# Nanobody mutants against a YCII-related domain-containing protein

The target was a YCII-related domain-containing protein from Candidatus Glassbacteria.

Target sequence: MEKIEYAVILKPARENFIRTITTEESRAVEGHFEYFKMLFEKGALKYAGRCEDGYLGLAILECENEPEARALMAEDPAIASGVFEHTIKAWRTALVVERWS

Starting nanobody, numbered sequentially along the chain: EVQLVESGGGLVQPGGSLRLSCAASGFTFSDYLMSWVRQAPGKGLEWVSYILGTPGLTNYADSVKGRFTISRDNSKNTLYLQMNSLRAEDTASYYCARRSEDSDNLDVWGQGTLVTVSS

Computed backbone of the complex, before any changes:
């Protein structure tokens, strides 16, 4: 089956999140990172990063269709708990270096 | 026994740099959000910075942003604070502290290390 790329834009659901992060929220962020590591090891997550100031996070998924992309993100602890909001869009990579170090 | 032990404080000239260390023991270090908090002579506590166990998400008080860098090495159970471009108002005792699993409170504190910024 041919795979499609999806961009996932992640944002905190509330203002001043980084400055005022609660213990419960920090656990959700930690679970989110562990989930992303698992997806990365399985090959479903191709890239993940965030703005240094926490403005947004960006992930690139590779999966068969948009429903699958939505299902994968629904299992993210930070999304499931409402700590992060997300937007999913079909993505077309135009340029990438041979090696990203 | 749960312990945090700070080191690396001292006397430094304005514009200088220091690196503080905090050795942690008695708990799973990587599971906890860690903070630096400081207390200037005769003043109250001022939160300086925090860092999550994983990922290394960080935040800083506005007064130190751009000058201080918090980091951690989970394999060595050590928290760090790199302080650059030090100013007289940075003079304080610096405490390493652990955030509770169940509240927003800091539940374990080190003894503190004194940083004096003076010409």
């Amino acid at each position: 089956m041919e795979k499609i790329e999806y961009a996932v834009i992640l944002k905190p659901a509330r203002e001043n999140f980084i400055r005022t992060i609660t213990t419960e929220e920090s656990r959700a962020v930690e679970g989110h990172f562990e989930y992303f590591k698992m997806l990365f090891e399985k090959g479903a997550l191709k890239y993940a990063g965030r703005c240094e100031d926490g403005y947004l996070g960006l992930a690139i998924l590779e999966c068969e269709n948009e429903p699958e992309a939505r299902a994968l993100m629904a299992e993210d602890p930070a999304i499931a708990s409402g700590v992060f909001e997300h937007t999913i869009k079909a993505w077309r990579t135009a340029l990438v270096v041979e090696r990203w170090s | 026994e749960v312990q945090l032990v700070e080191s690396g404080g001292g006397l430094v000239q304005p514009g200088g740099s220091l690196r503080l260390s905090c050795a942690a023991s008695g708990f799973t270090f990587s599971d906890y959000l860690m903070s630096w908090v400081r207390q200037a002579p005769g003043k109250g506590l001022e939160w300086v910075s925090y860092i999550l166990g994983t990922p290394g998400l960080t935040n800083y008080a506005d007064s130190v942003k751009g000058r201080f860098t918090i980091s951690r090495d989970n394999s060595k159970n050590t928290l760090y604070l790199q302080m650059n471009s030090l100013r007289a108002e940075d003079t304080a005792s610096y405490y390493c502290a652990r955030r509770s699993e169940d509240s927003d409170n800091l539940d374990v504190w080190g003894q503190g290390t004194l940083v004096t910024v003076s010409s």

All structures and binding outcomes here were computed predictions, not measurements.

## L52I + R99Q

L52I + R99Q loosened the predicted hold on the target relative to the starting nanobody, the first reference. The mutations moved a side-chain branch in CDR2 and removed a positive charge from CDR3. Neither design could be placed reliably on the target, so contacts offered no explanation.

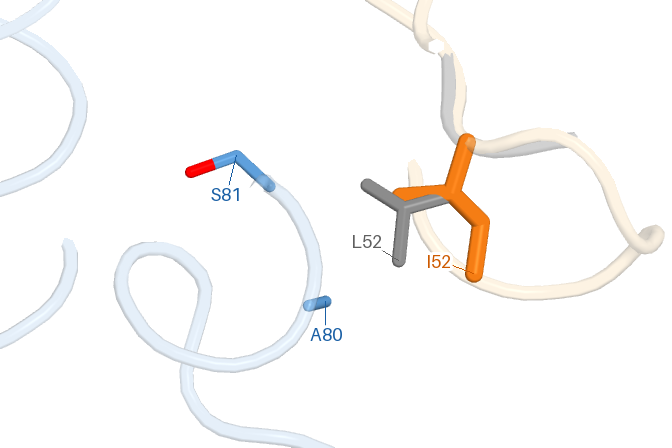
L52I near target A80 and S81, with the old binder laid onto the new pose, the old side chain gray, the new one orange and target residues blue. Dashes in these pictures mark polar contacts in a single prediction; the discussion ignores those that don't recur across predictions.

## D31Y + N59R + S100R

With D31Y + N59R + S100R, predicted binding came out weaker than for the reference. The mutant replaced an acid in CDR1 with an aromatic ring and added arginines to CDR2 and CDR3. Its position on the target remained uncertain.

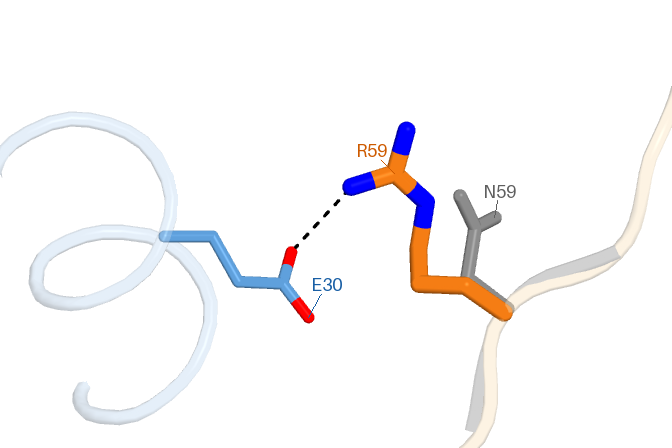
N59R near target E30, with the old binder laid onto the new pose.

## G53L + S103T

Modelled binding dropped with G53L + S103T. Leucine added bulk at a flexible CDR2 glycine, and threonine added a methyl group in CDR3. Again, there was no dependable complex to interpret.

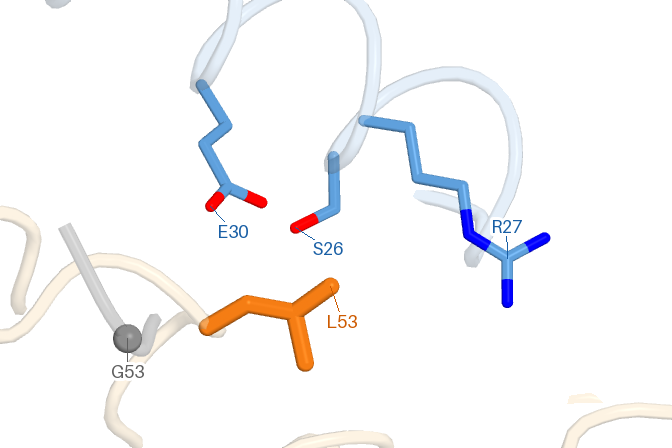
G53L beside target S26, R27 and E30.

## L57P + R99Y

L57P + R99Y made the predicted grip looser. Proline restricted the CDR2 backbone, while tyrosine replaced a CDR3 charge with a ring. The binding mode stayed unresolved, and the starting nanobody remained the reference.

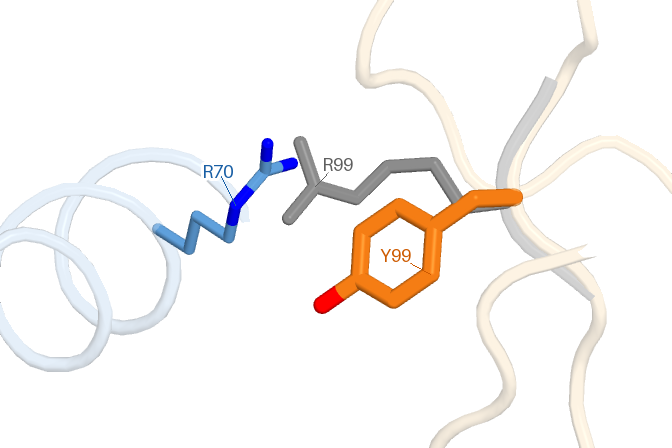
R99Y near target R70, with the old binder laid onto the new pose.

## T58S + E101D

With T58S + E101D, computed binding was stronger, and this mutant became the reference. Each mutation trimmed one carbon while keeping the functional group, and the nanobody now took up a defined position. Its S58 in CDR2 grazed target I18, and its D101 in CDR3 lightly met target T23 and R27.

An acid near an arginine was chemically sensible, but such faint contacts did not explain the gain or show which mutation supplied it.

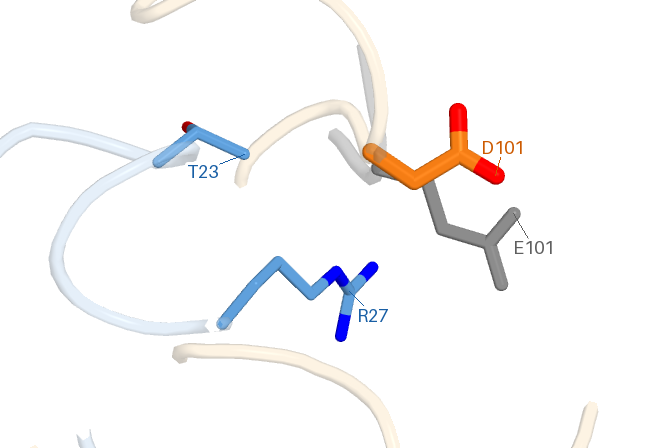
E101D beside target T23 and R27.

## L52F + S100A + N105D

Predicted binding fell sharply with L52F + S100A + N105D, and the defined binding mode disappeared. In the reference, binder L52 had rested against target I21, S26 and V29, and the backbone of binder S100 had hydrogen-bonded to target T23. Binder N105 in CDR3 had made no lasting contact. The larger ring, lost hydroxyl and added charge arrived together, so none could be singled out.

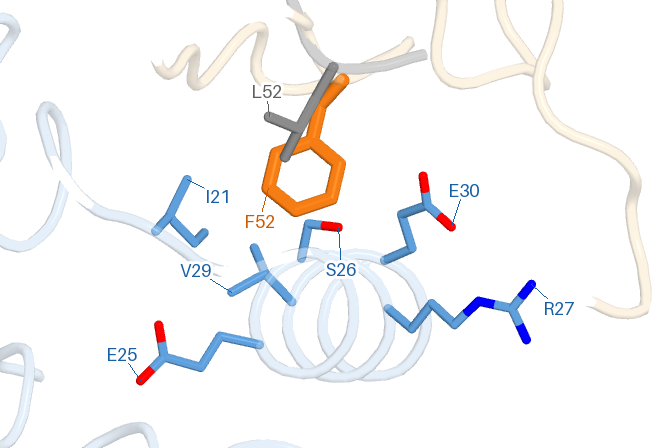
L52F among target I21, E25, S26, R27, V29 and E30.

## Y32L + D101N

Y32L + D101N left the modelled hold much looser, with no reliable placement on the target. Binder Y32 in CDR1 had lacked a steady partner, while binder D101 had brushed target T23 and R27. Neutralizing the acid may have removed an attraction to that arginine, although losing the tyrosine could also have altered the loops.

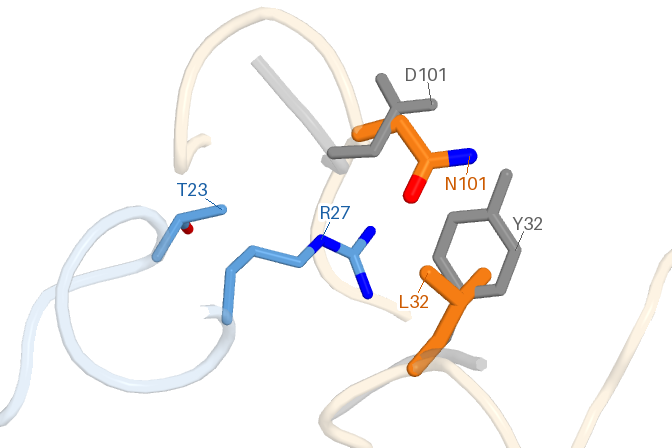
D101N and Y32L near target T23 and R27, with the mutant laid onto the earlier design's pose.

## L52F + P55G

With L52F + P55G, predicted binding came out far stronger, and both mutations entered the reference. Binder F52 kept the leucine's contacts with target I21, S26 and V29 and also reached E30. Binder P55 had leaned on target F33, whereas the glycine only skimmed target E30.

The nanobody shifted, bringing its Y32 and L33 against target T23, with a hydrogen bond from the L33 backbone. Binder T54, L57 and R99 lost their packing against target F33, I18 and T23, respectively.

Since L52F had also appeared in a much poorer mutant, its value seemed to depend on context. Replacing rigid proline with glycine may have let CDR2 accommodate the ring.

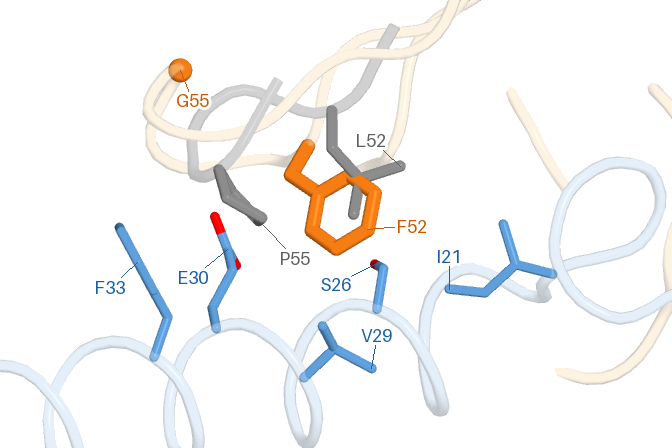
L52F and P55G with target I21, S26, V29, E30 and F33.

## Y32F + F52M + N59G

Computed binding dropped with Y32F + F52M + N59G. Without its hydroxyl, binder residue 32 no longer stayed against target T23. Binder M52 kept target S26, V29 and E30 but traded I21 for F33. Glycine gave up binder N59's contact with target I18 and its hydrogen bond to target R50.

As the nanobody shifted, its L57 reached target I18 and R50, and its D101 backbone bonded to target R27. However, binder D31 lost its bond to R27 and binder L33 left T23, suggesting that weakened CDR1 anchoring contributed.

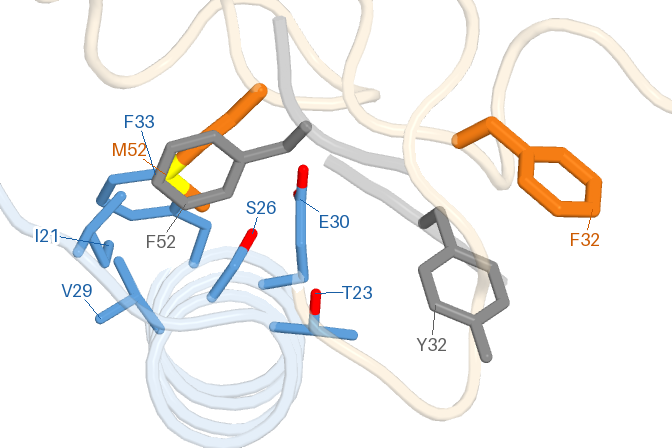
F52M and Y32F with target I21, T23, S26, V29, E30 and F33.

## F52Y + N59T

F52Y + N59T greatly loosened the predicted hold, and the complex became ill-defined. Binder F52 had sat against target I21, S26, V29 and E30, where an added hydroxyl may have been hard to accommodate. Threonine was also a poor geometric substitute for binder N59, which had reached target I18 and R50. Either mutation could have been responsible.

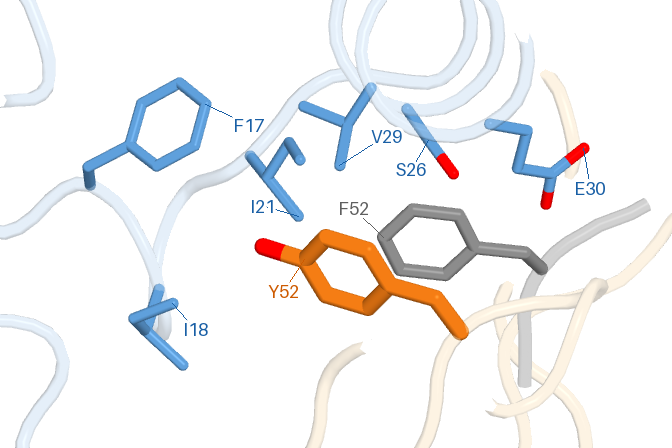
F52Y among target F17, I18, I21, S26, V29 and E30.

## D31E + R99Q

With D31E + R99Q, modelled binding was weaker than for the reference. Binder E31 preserved the backbone hydrogen bond to target R27. Binder Q99 still lay against target T22 and bonded through its backbone to T23, but lost the arginine's hydrogen bond to the target I21 backbone. The shorter, neutral side chain was therefore the likelier cause.

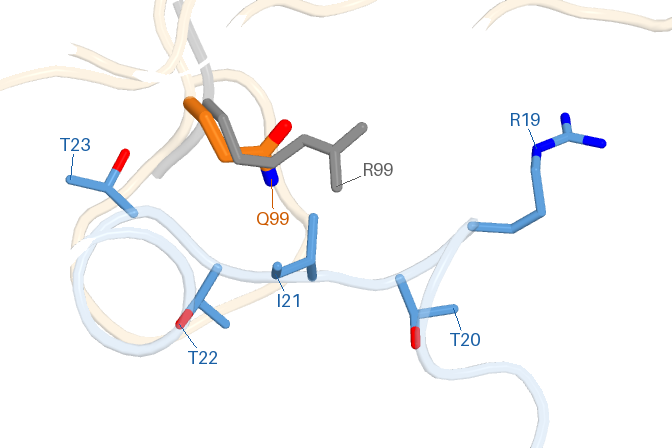
R99Q beside target R19, T20, I21, T22 and T23.

## Y50K + T54R + N59E

Predicted binding dropped steeply with Y50K + T54R + N59E, leaving no trustworthy arrangement. All three CDR2 positions had been engaged. Binder Y50 had covered target I18 and I21 and hydrogen-bonded to the I18 backbone. Binder T54 had nestled against target E30, bonding through both backbone and side chain, and binder N59 had met target I18 and R50.

Although the new arginine and glutamate offered charges opposite to E30 and R50, the charged replacements apparently could not reproduce that close fit.

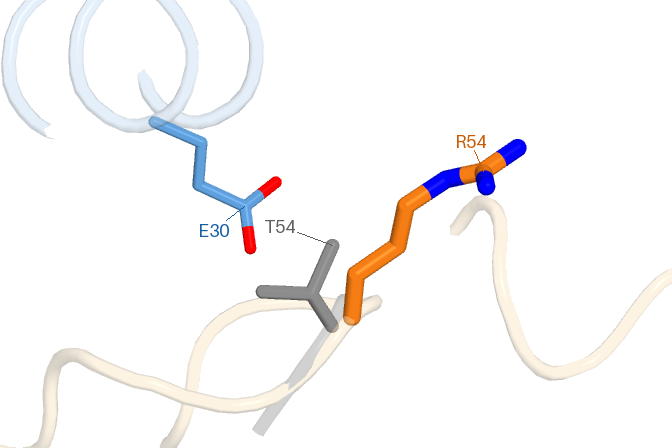
T54R near target E30, with the mutant laid onto the earlier design's pose.

## L57F + S100A + L106Y

L57F + S100A + L106Y tightened the computed hold, and this mutant became the reference. Binder L57 had contacted target E30 and F33, whereas F57 lay against F33 alone, pairing aromatic side chains. Binder A100 kept the backbone-to-backbone hydrogen bond with target T23, which needed no serine hydroxyl. Binder residue 106 in CDR3 had no steady partner before or after.

Elsewhere, binder R99 gained a hydrogen bond to the target R19 backbone, while binder N59 let go of target I18 and R50. The aromatic pairing and the new bond were plausible contributors, though no mutation was tested alone.

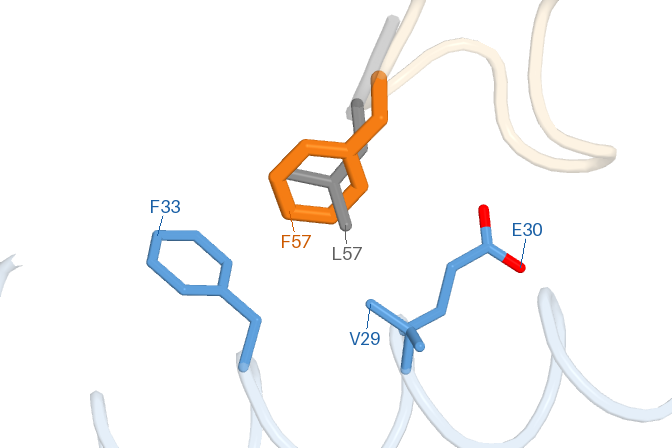
L57F beside target V29, E30 and F33.

## T54I + R99E + D101E

With T54I + R99E + D101E, predicted binding was far weaker and the placement became uncertain. Isoleucine removed the hydroxyl that binder T54 had offered target E30. Glutamate at binder position 99 could not donate the arginine's hydrogen bonds to the target R19 and I21 backbone.

Binder D101 had by now formed a salt bridge with target R27 and backbone hydrogen bonds to target T22 and E24. Lengthening it kept the charge but may have upset that geometry.

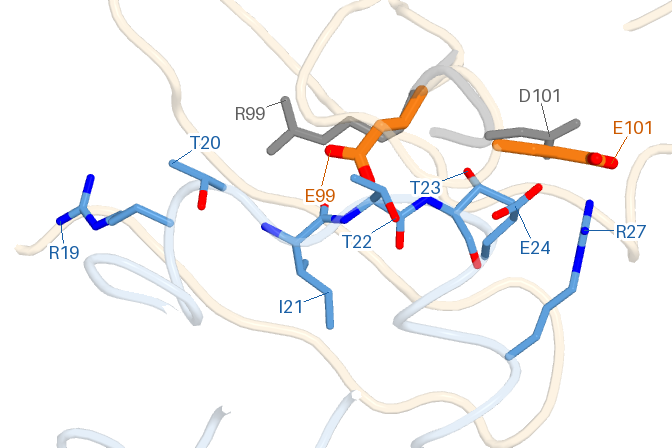
R99E and D101E near target R19 through E24 and R27, with the mutant laid onto the earlier design's pose.

## N59F + D104T

Modelled binding stayed about level with N59F + D104T, and the reference was kept. Binder N59 had only grazed target I18, while F59 settled against target I18 and R50. In CDR3, binder T104 rested on target T20 as the aspartate had. The extra contact brought no clear benefit, suggesting either tolerant positions or offsetting effects.

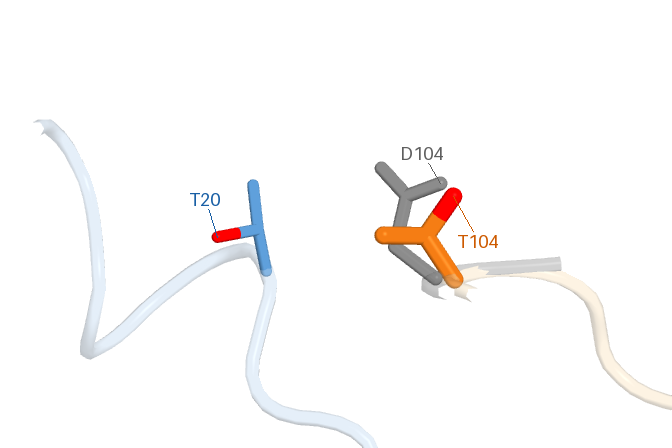
D104T beside target T20.

## Y32R + Y50D

Y32R + Y50D loosened the predicted hold. Binder Y32 had lain against target T23, whereas R32 put a positive charge near target R27. Binder D50 scarcely reached target I18 and I21 and lost the tyrosine's hydrogen bond to the I18 backbone.

Binder N59 regained target I18, but binder R99 lost its bond to target R19. Both charge repulsion and poorer coverage of the isoleucines probably contributed.

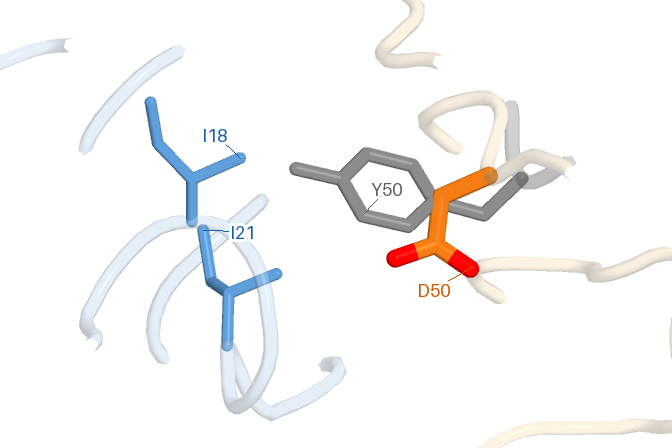
Y50D beside target I18 and I21.

## F52I + G53L

With F52I + G53L, computed binding came out far weaker. Binder I52 kept target S26 and E30 and reached F33, but lost I21 and V29. Binder L53 pressed against target S26, R27 and E30, where glycine had only brushed E30.

Binder L33 and F57 picked up target I21 and I18, respectively, while binder R99 lost its bond to target R19. The new contacts apparently did not replace the ring's fit, and the leucine may have crowded the target helix.

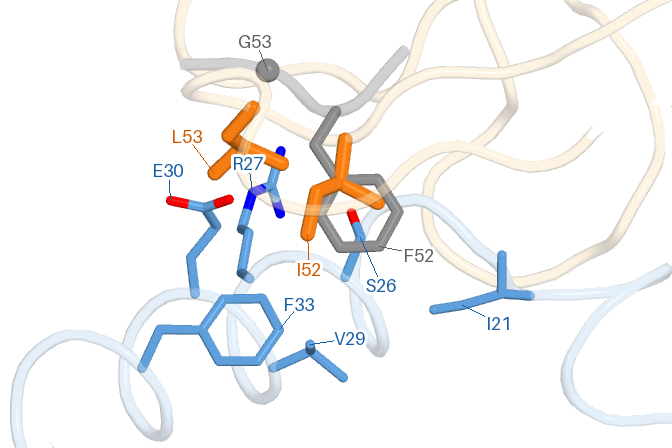
F52I and G53L with target I21, S26, R27, V29, E30 and F33.

## Y32R + F52D

Predicted binding fell heavily with Y32R + F52D. Binder R32 kept only a glancing contact with target T23. Binder D52 lost target I21, S26 and V29 and sat against E30, placing two acids together, which probably made them repel.

Binder Y50 also lost its hydrogen bond to target I18. New contacts from binder L33, N59 and R99 to target I21, I18 and T20, respectively, did not compensate.

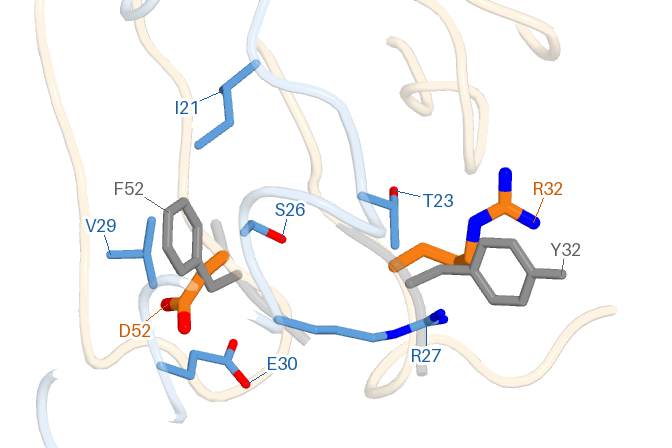
F52D and Y32R with target I21, T23, S26, R27, V29 and E30.

## Final design and target preferences

The best design carried L52F, P55G, L57F, T58S, S100A, E101D and L106Y. It was predicted to bind far better than the starting nanobody, with moderate confidence in the interface.

Final sequence: EVQLVESGGGLVQPGGSLRLSCAASGFTFSDYLMSWVRQAPGKGLEWVSYIFGTGGFSNYADSVKGRFTISRDNSKNTLYLQMNSLRAEDTASYYCARRADDSDNYDVWGQGTLVTVSS

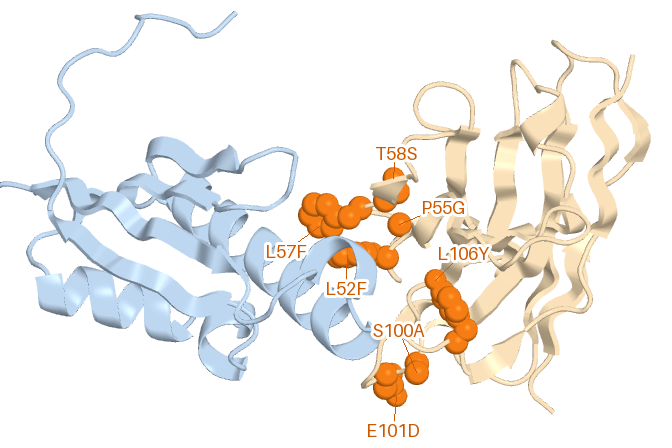
The whole final complex, with the target pale blue, the binder pale orange and side chains that differ from the start as orange spheres.

The predictions favored aromatic cover for the target's hydrophobic helical residues: binder Y50 over I18 and I21, F52 across I21, S26, V29 and E30, and F57 against F33. Glycines at binder positions 53 and 55 accompanied this fit, and the small hydroxyl side chain of binder T54 suited target E30. Framework W47 lay against target R19.

Around the target's I21–T22 loop, the models favored hydrogen bonding. Binder R99 donated to the R19 and I21 backbone, while the short acid D101 paired with R27. Binder D31, L33, R99, A100 and D101 bonded through their backbones along target T22 to R27, and binder Y32 and L33 rested against T23. Binder D104 met target T20 but, like N59, appeared replaceable.

Because mutations always came in groups, individual preferences remained inferences. The predictions argued against charges at binder position 50, an acid at 52 beside target E30, a base at 32 near target R27, bulk at 53 or 54, and replacing F52, R99 or D101, even with a similar side chain.